The target is the CRISPR-associated endoribonuclease Cas2 from Caldiarchaeum subterraneum.

Target sequence: MSTKPTHILVIYDVSDDGRRFELAAALKRLGLTRVQRSAFVGPCTVALISDVKNVSRRIIDFSTDNVQIYPLTPASYRLRVVVGREFRDEDGDVAGGYVV

Starting nanobody (VHH), numbered sequentially: QVQLQESGGGLVQAGGSLRVSCAASGRTLSDYDMAWFRQAPGKEREFLAAMYWDGDTEYGDSVRGRFTISRDYAKNSVDLQLDGLRPEDTAVYYCAAYDLGYYGGEYRLLYYWGQGTQVTVSS

Predicted starting complex, target first:
Amino acid sequence: MSTKPTHILVIYDVSDDGRRFELAAALKRLGLTRVQRSAFVGPCTVALISDVKNVSRRIIDFSTDNVQIYPLTPASYRLRVVVGREFRDEDGDVAGGYVV
Amino acid sequence: QVQLQESGGGLVQAGGSLRVSCAASGRTLSDYDMAWFRQAPGKEREFLAAMYWDGDTEYGDSVRGRFTISRDYAKNSVDLQLDGLRPEDTAVYYCAAYDLGYYGGEYRLLYYWGQGTQVTVSS
Repeated sequence: MSTKPTHILVIYDVSDDGRRFELAAALKRLGLTRVQRSAFVGPCTVALISDVKNVSRRIIDFSTDNVQIYPLTPASYRLRVVVGREFRDEDGDVAGGYVV
Repeated sequence: QVQLQESGGGLVQAGGSLRVSCAASGRTLSDYDMAWFRQAPGKEREFLAAMYWDGDTEYGDSVRGRFTISRDYAKNSVDLQLDGLRPEDTAVYYCAAYDLGYYGGEYRLLYYWGQGTQVTVSS
């Protein structure tokens, strides 16, 4: 399996509804795909990681919130296991993931 | 630049319904992530609902199930249907348009606010 990451997983814990909306809005516009209410996936690039860090710093309250960015290898992404209902955004669209 | 104008506020009895509207001029609303907030006297501005540019929606915990955001393409507006109104819903309701701008070598959120519309719920 390749050890070179191809995707990033961005997860966050943001307590305020307004800041949470703003962070999700920024991540969507940066081209990441929502895979859970507080989780997004996008390509693993230096530019995208930098952009996610910068918008996160502008939006979050450092005393109550956090954002974590995990580089994922192709195996880590493609071999994920889904248990339960697949995530759908509030428009009913199926978010991310597929079965090999 | 986008300019936003809210309308549809007023006085309503508890348990009633009201529809507030946010009309845009200068740009189409489909270019923006749109959100509704409210602010009661002496309180912080509270997030209510959003419609992202891609059509996805999101609701604040206090209004989920009672308020519904929708888009009217013909009017270039984003509307918030307020159902099951309670006296504690009394506030000025604001719409906002959000965009992601590139300035100084980095992305920044840009946002534009309307002037607000008063909603008053009597017991």

All structures are computed, and the effect of each mutation is inferred from those models rather than measured.

The CDR3 mutation Y98F is predicted to strengthen binding. The binder's Tyr98 lies against Phe21 and Glu22 on a target helix, whereas Phe98 touches Phe21 and Ala25. Removing the hydroxyl may suit this largely nonpolar patch, where the tyrosine has no hydrogen bond to the target to give up. This variant becomes the parent.

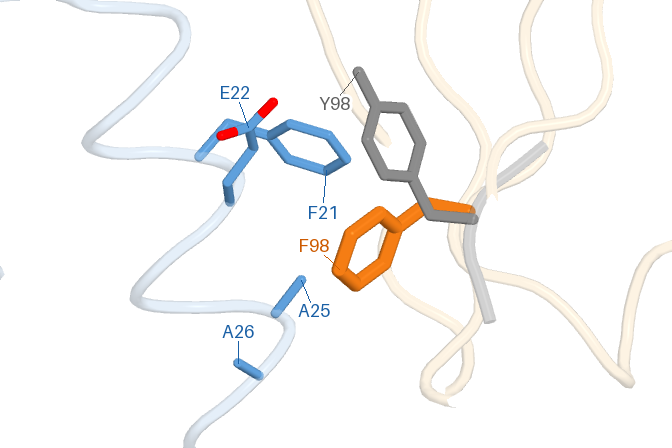
Y98F near target Phe21, Glu22, Ala25 and Ala26, with the old side chain in gray, the new one in orange and target residues in blue. Throughout, dashed lines are the polar contacts of just the one model drawn; only those that persist from model to model count as bonds in the text.

With D33L in CDR1 and L100E in CDR3, the modelled interface deteriorates sharply. In the parent, Asp33 rests on target Phe21 and forms a salt bridge with Arg29, while Leu100 lies against target Ala26, Arg29 and Leu30. The variant cannot be placed reliably on the target. Removing a charge pair and putting a carboxylate on a mostly hydrophobic surface could each be costly, but their effects cannot be separated.

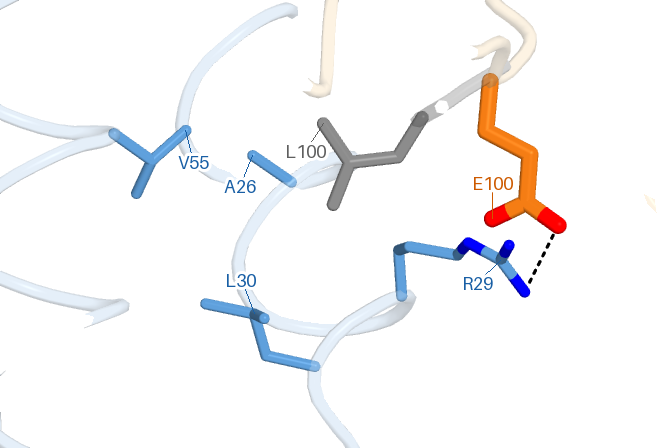
L100E, shown with target Ala26, Arg29, Leu30 and Val55.

T57S in CDR2 together with D99N in CDR3 leaves predicted binding essentially unchanged. Thr57 touches target Asp91, while Ser57 has no consistent partner. Asn99 replaces the salt bridge between Asp99 and target Arg29 with a hydrogen bond, suggesting that a neutral polar group can serve here. The parent is retained.

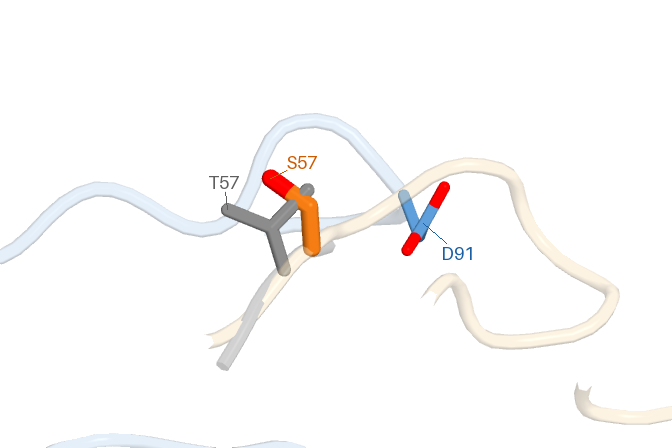
T57S, shown with target Asp91.

D56Y, in CDR2, is expected to hurt binding severely. The binder's Asp56 forms salt bridges with target Lys28 and Arg34, although it also lies near the like-charged Asp89. With tyrosine, no dependable bound arrangement emerges. A small acid probably suits this basic site, and a bulky neutral ring may both forfeit the attraction and crowd its neighbours.

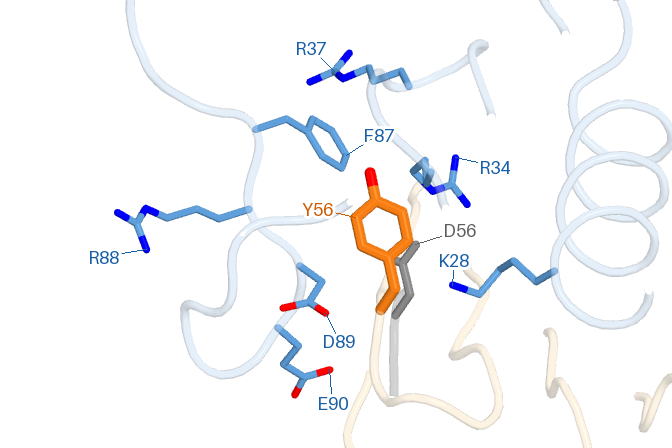
D56Y, shown with target Lys28, Arg34, Arg37 and the stretch from Phe87 to Glu90.

The predicted effect of Y111D, in CDR3, is strongly negative. Tyr111 lies against target Glu22 and hydrogen-bonds to it, whereas Asp111 makes no lasting contact. Aspartate is shorter and shares the glutamate's charge, so it is poorly equipped for either role. The binder's Asp54 and Asp56 also lose some contacts, but the same losses accompany the neutral T57S/D99N variant and are unlikely to explain the drop.

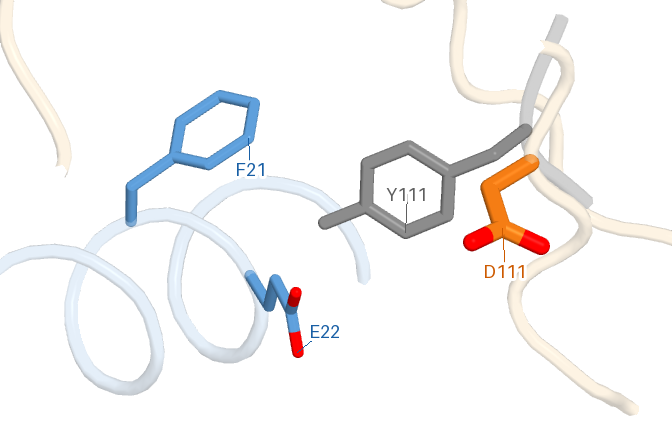
Y111D, shown with target Phe21 and Glu22.

Combining W53L in CDR2 with D99T in CDR3 improves predicted binding. Leu53 lies against target Arg29 as the tryptophan does, and Thr99 hydrogen-bonds to that arginine in place of the aspartate's salt bridge. The binder's Phe98 gains a backbone hydrogen bond to Arg29 as well. The loops may settle more favorably around this side chain, though neither mutation can be credited alone. Both are carried forward in the new parent.

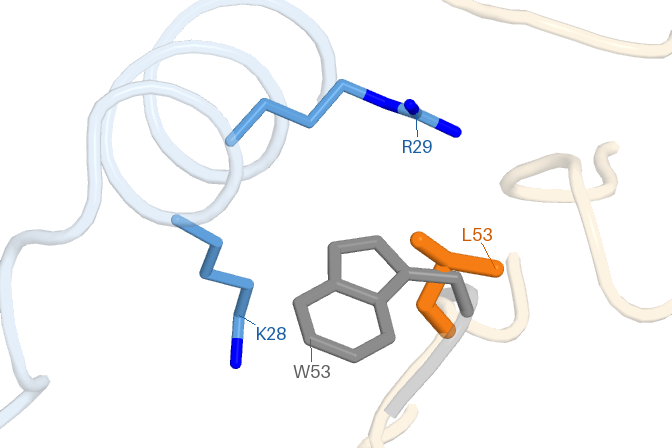
W53L, shown with target Lys28 and Arg29.

R108E, a charge reversal in CDR3, has no appreciable predicted effect. The binder's Arg108 sits near target Arg58, so an acid might seem a better match. Glu108, however, only grazes Arg58 and forms no salt bridge. Neighbouring binder residues gain contacts with target Asn54 and Val55, while Leu100 loses target Leu30. Position 108 may be too peripheral for its charge to matter much, and the mutation is not kept.

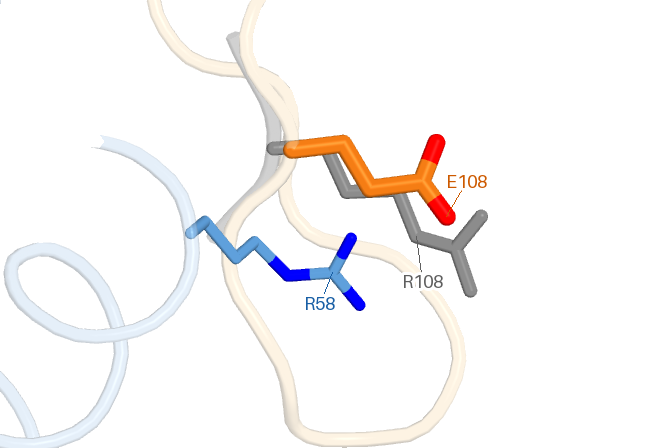
R108E, shown with target Arg58.

Predicted binding is about the same with D31A, in CDR1. Asp31 hydrogen-bonds to target Arg29 through its backbone, and Ala31 does likewise. Because this interaction needs no side chain, the carboxylate appears dispensable. The parent stays as it is.

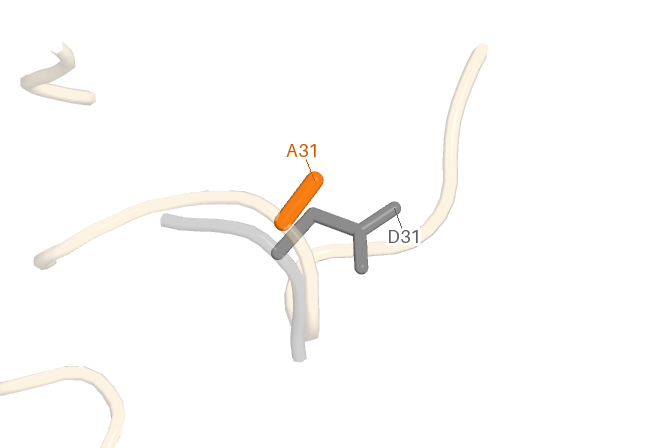
D31A, with no target residue close enough to be drawn.

At the next CDR1 position, Y32R is expected neither to help nor to hurt. Tyr32 only brushes target Arg29, and Arg32 finds no regular partner. Contacts shift elsewhere: target Phe21 loses the binder's Asp33 and Ala35 but gains Phe37 and Glu58, and the binder's Asp61 pairs with target Arg20 while the Asp31 backbone bond disappears. These exchanges may roughly cancel, and Tyr32 is retained.

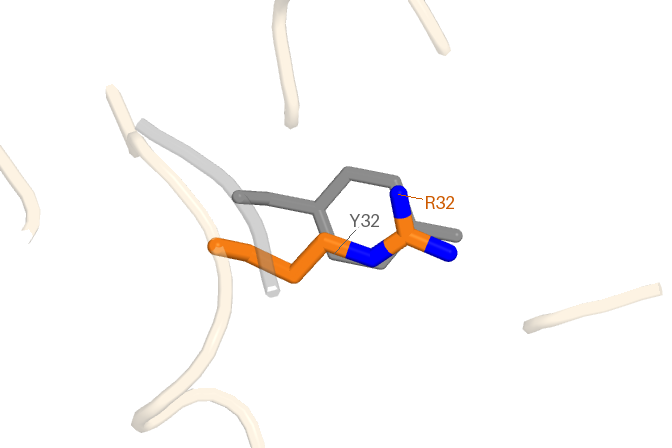
Y32R, with the old binder laid onto the new pose and no target residue close enough to be drawn.

The CDR2 mutation Y59I makes little difference to predicted binding. Neither tyrosine nor isoleucine at this binder position engages the target consistently, so trading an aromatic ring for a branched aliphatic group changes no direct interaction. The binder's Tyr111 loses contact with target Phe21 at no evident cost. The parent is unchanged.

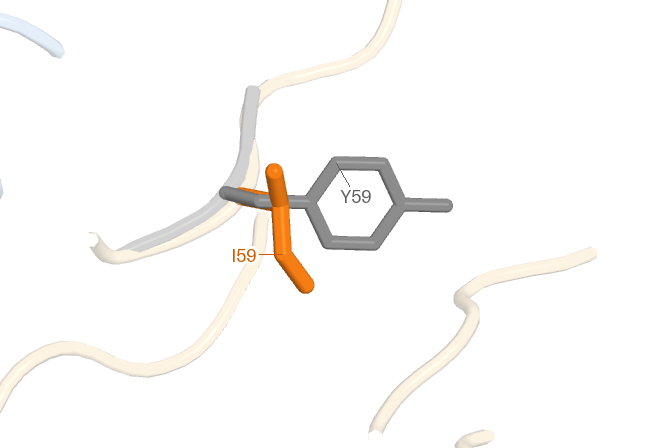
Y59I, with no target residue close enough to be drawn.

Y111F, in CDR3, is predicted to weaken binding. Phe111 still lies against target Glu22, but it cannot make the tyrosine's hydrogen bond and no longer touches Phe21. Since the Phe21 contact is also lost in the neutral Y59I variant, the missing hydroxyl is the likelier cause. Together with the larger penalty for aspartate, this suggests that both the ring and its hydrogen-bond donor contribute.

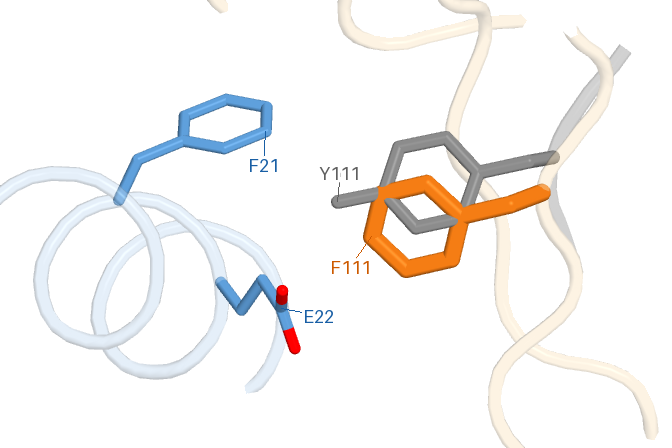
Y111F, shown with target Phe21 and Glu22.

With Y59H, in CDR2, the modelled interface neither improves nor deteriorates. His59, like the tyrosine, has no persistent target contact. The binder's Glu106 and the backbone of Tyr107 gain hydrogen bonds to target Asn54, without a net benefit. Tolerance of both histidine and isoleucine fits a position that contributes little directly, and Tyr59 stays.

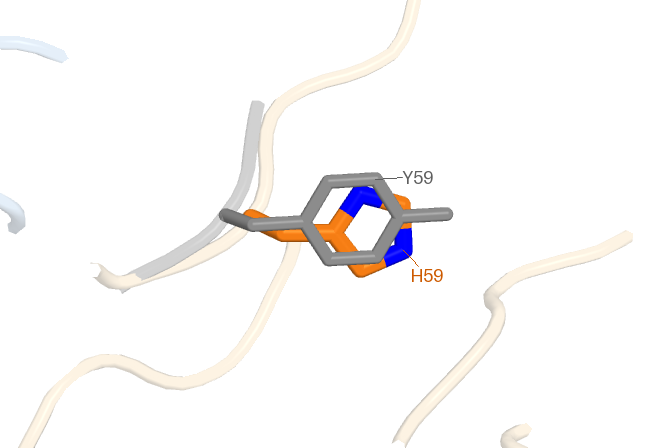
Y59H, with no target residue close enough to be drawn.

Predicted binding is greatly reduced by the CDR1 pair D33F and A35L. In the parent, Asp33 and Ala35 both touch target Phe21, and Asp33 also pairs with Arg29. The variant yields no trustworthy model of the complex. Larger hydrophobic side chains may overfill the space that receives Phe21, and the salt bridge is no longer possible. The share due to each mutation is unknown.

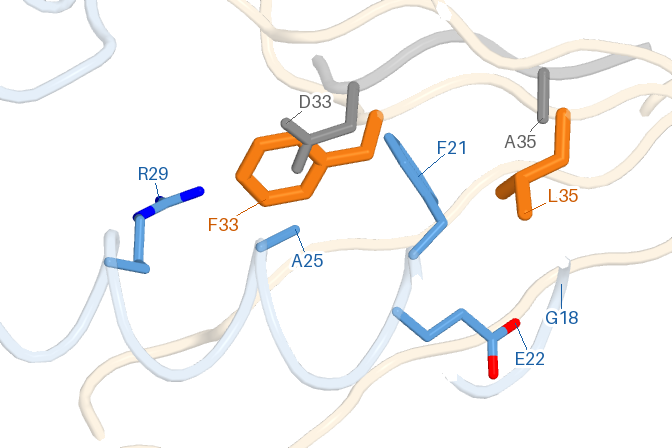
D33F and A35L, shown with target Gly18, Phe21, Glu22, Ala25 and Arg29.

The modelled interface improves with E58D, in CDR2. The binder's Glu58 forms salt bridges with target Arg20 and Arg34, whereas the shorter Asp58 pairs with Arg34, on a strand, and Arg37, in a loop. Elsewhere, the binder's Asp56 regains packing against target Lys28, Tyr107 gains a hydrogen bond to target Asp51, and Leu100 exchanges target Arg29 and Leu30 for Val55, while Glu106 loses its salt bridge to target Arg58. Keeping the charge on a shorter side chain may seat the nanobody better. This variant becomes the parent.

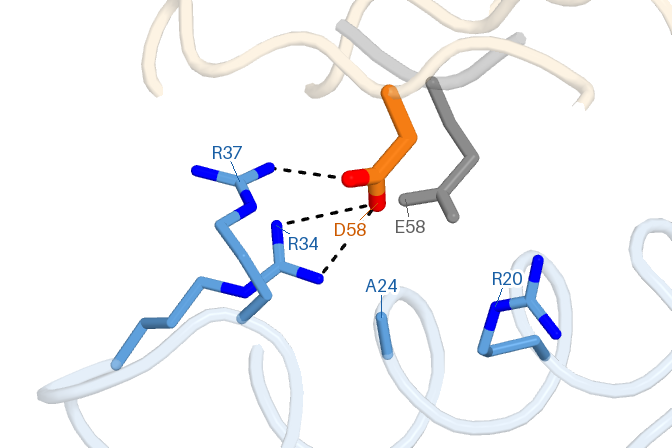
E58D, shown with target Arg20, Ala24, Arg34 and Arg37.

Y107N, in CDR3, is expected to hurt binding. Tyr107 spans target Leu30, Asp51, Asn54 and Val55 and hydrogen-bonds to Asp51. Asn107 makes only glancing contact with Leu30, Asp51 and Val55, and the hydrogen bond is gone. Asparagine is polar but probably too small to cover this helical surface and reach the acid. The parent keeps its tyrosine.

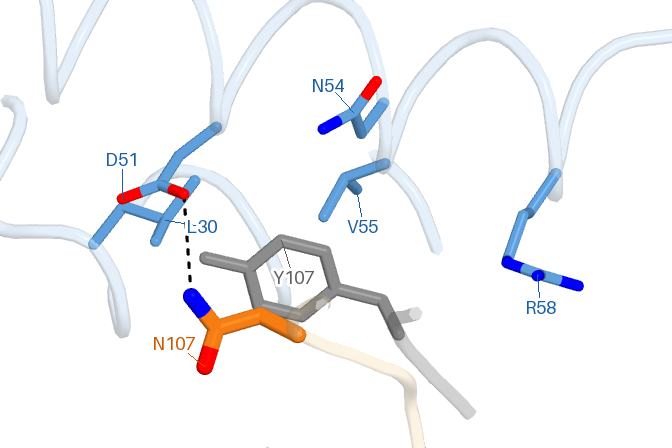
Y107N, shown with target Leu30, Asp51, Asn54, Val55 and Arg58.

For Y52W with D58L, both in CDR2, the predicted effect is negative. Tyr52 lies across target Phe21, Ala24, Ala25 and Lys28, and Trp52 keeps these contacts except the one with Ala24. Leu58 touches target Phe21 but gives up the aspartate's salt bridges to Arg34 and Arg37. The binder's Asp31 and Asp33 also lose their bonds to target Arg29. The added hydrophobic bulk apparently does not repay the lost polar interactions, though neither mutation is tested alone.

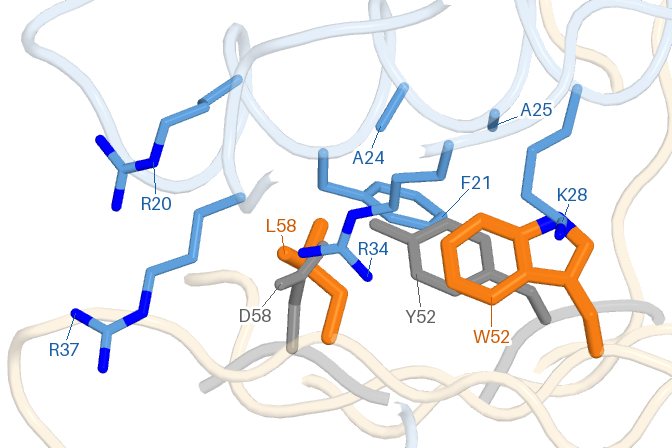
Y52W and D58L, shown with target Arg20, Phe21, Ala24, Ala25, Lys28, Arg34 and Arg37.

D31V, in CDR1, leaves predicted binding much as it is. Val31 preserves the backbone hydrogen bond that Asp31 makes to target Arg29. As with alanine, the result suggests that the main chain matters more here than the side chain, and the mutation is not adopted.

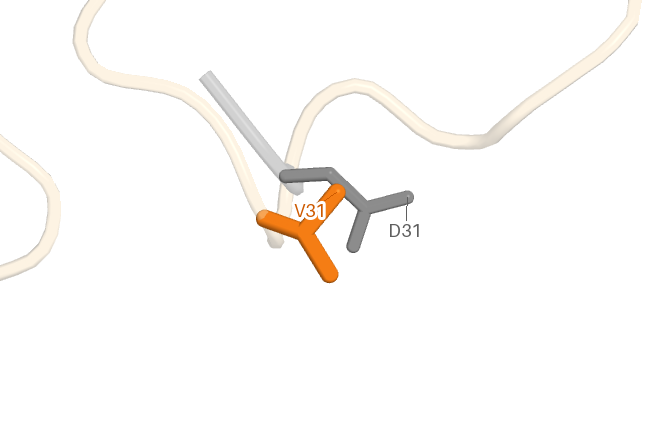
D31V, with no target residue close enough to be drawn.

The best design overall carries W53L, E58D, Y98F and D99T. Its interface is modelled with confidence, and its predicted binding is much stronger than that of the starting nanobody.

Final sequence: QVQLQESGGGLVQAGGSLRVSCAASGRTLSDYDMAWFRQAPGKEREFLAAMYLDGDTDYGDSVRGRFTISRDYAKNSVDLQLDGLRPEDTAVYYCAAFTLGYYGGEYRLLYYWGQGTQVTVSS

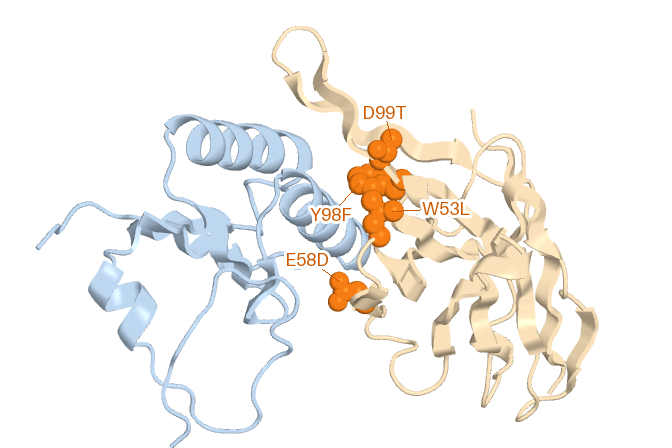
The final complex, with the target in pale blue, the binder in pale orange and the side chains that differ from the start as orange spheres.

On this target, the predictions favor a close-fitting, largely hydrophobic surface around the helix that bears Phe21. The binder supplies this with the aromatic Phe47, Tyr52, Phe98 and Tyr111 and the small Ala35 and Ala50, while Leu100 and Leu109 cover nearby nonpolar residues. Phenylalanine is preferred to tyrosine at binder position 98, but tyrosine is preferred at 111, where its hydroxyl meets target Glu22. Tyr107 similarly combines broad packing with a hydrogen bond to target Asp51.

The target's basic residues are best matched, in these models, by well-placed acids. Binder Asp54, Asp56 and Asp58 engage the patch formed by Lys28, Arg34 and Arg37, with aspartate favored over glutamate at 58. Target Arg29 takes a salt bridge from binder Asp33, along with hydrogen bonds from the backbone and from a polar residue at 99 that need not be charged. Binder positions 31, 32, 59 and 108 tolerate the substitutions tried but gain nothing from them. The predictions argue against an acid at 111, a small side chain in place of Tyr107 and an aromatic ring in place of Asp56. They also disfavor hydrophobic replacements for Asp33 or Asp58, although these are seen only alongside other mutations.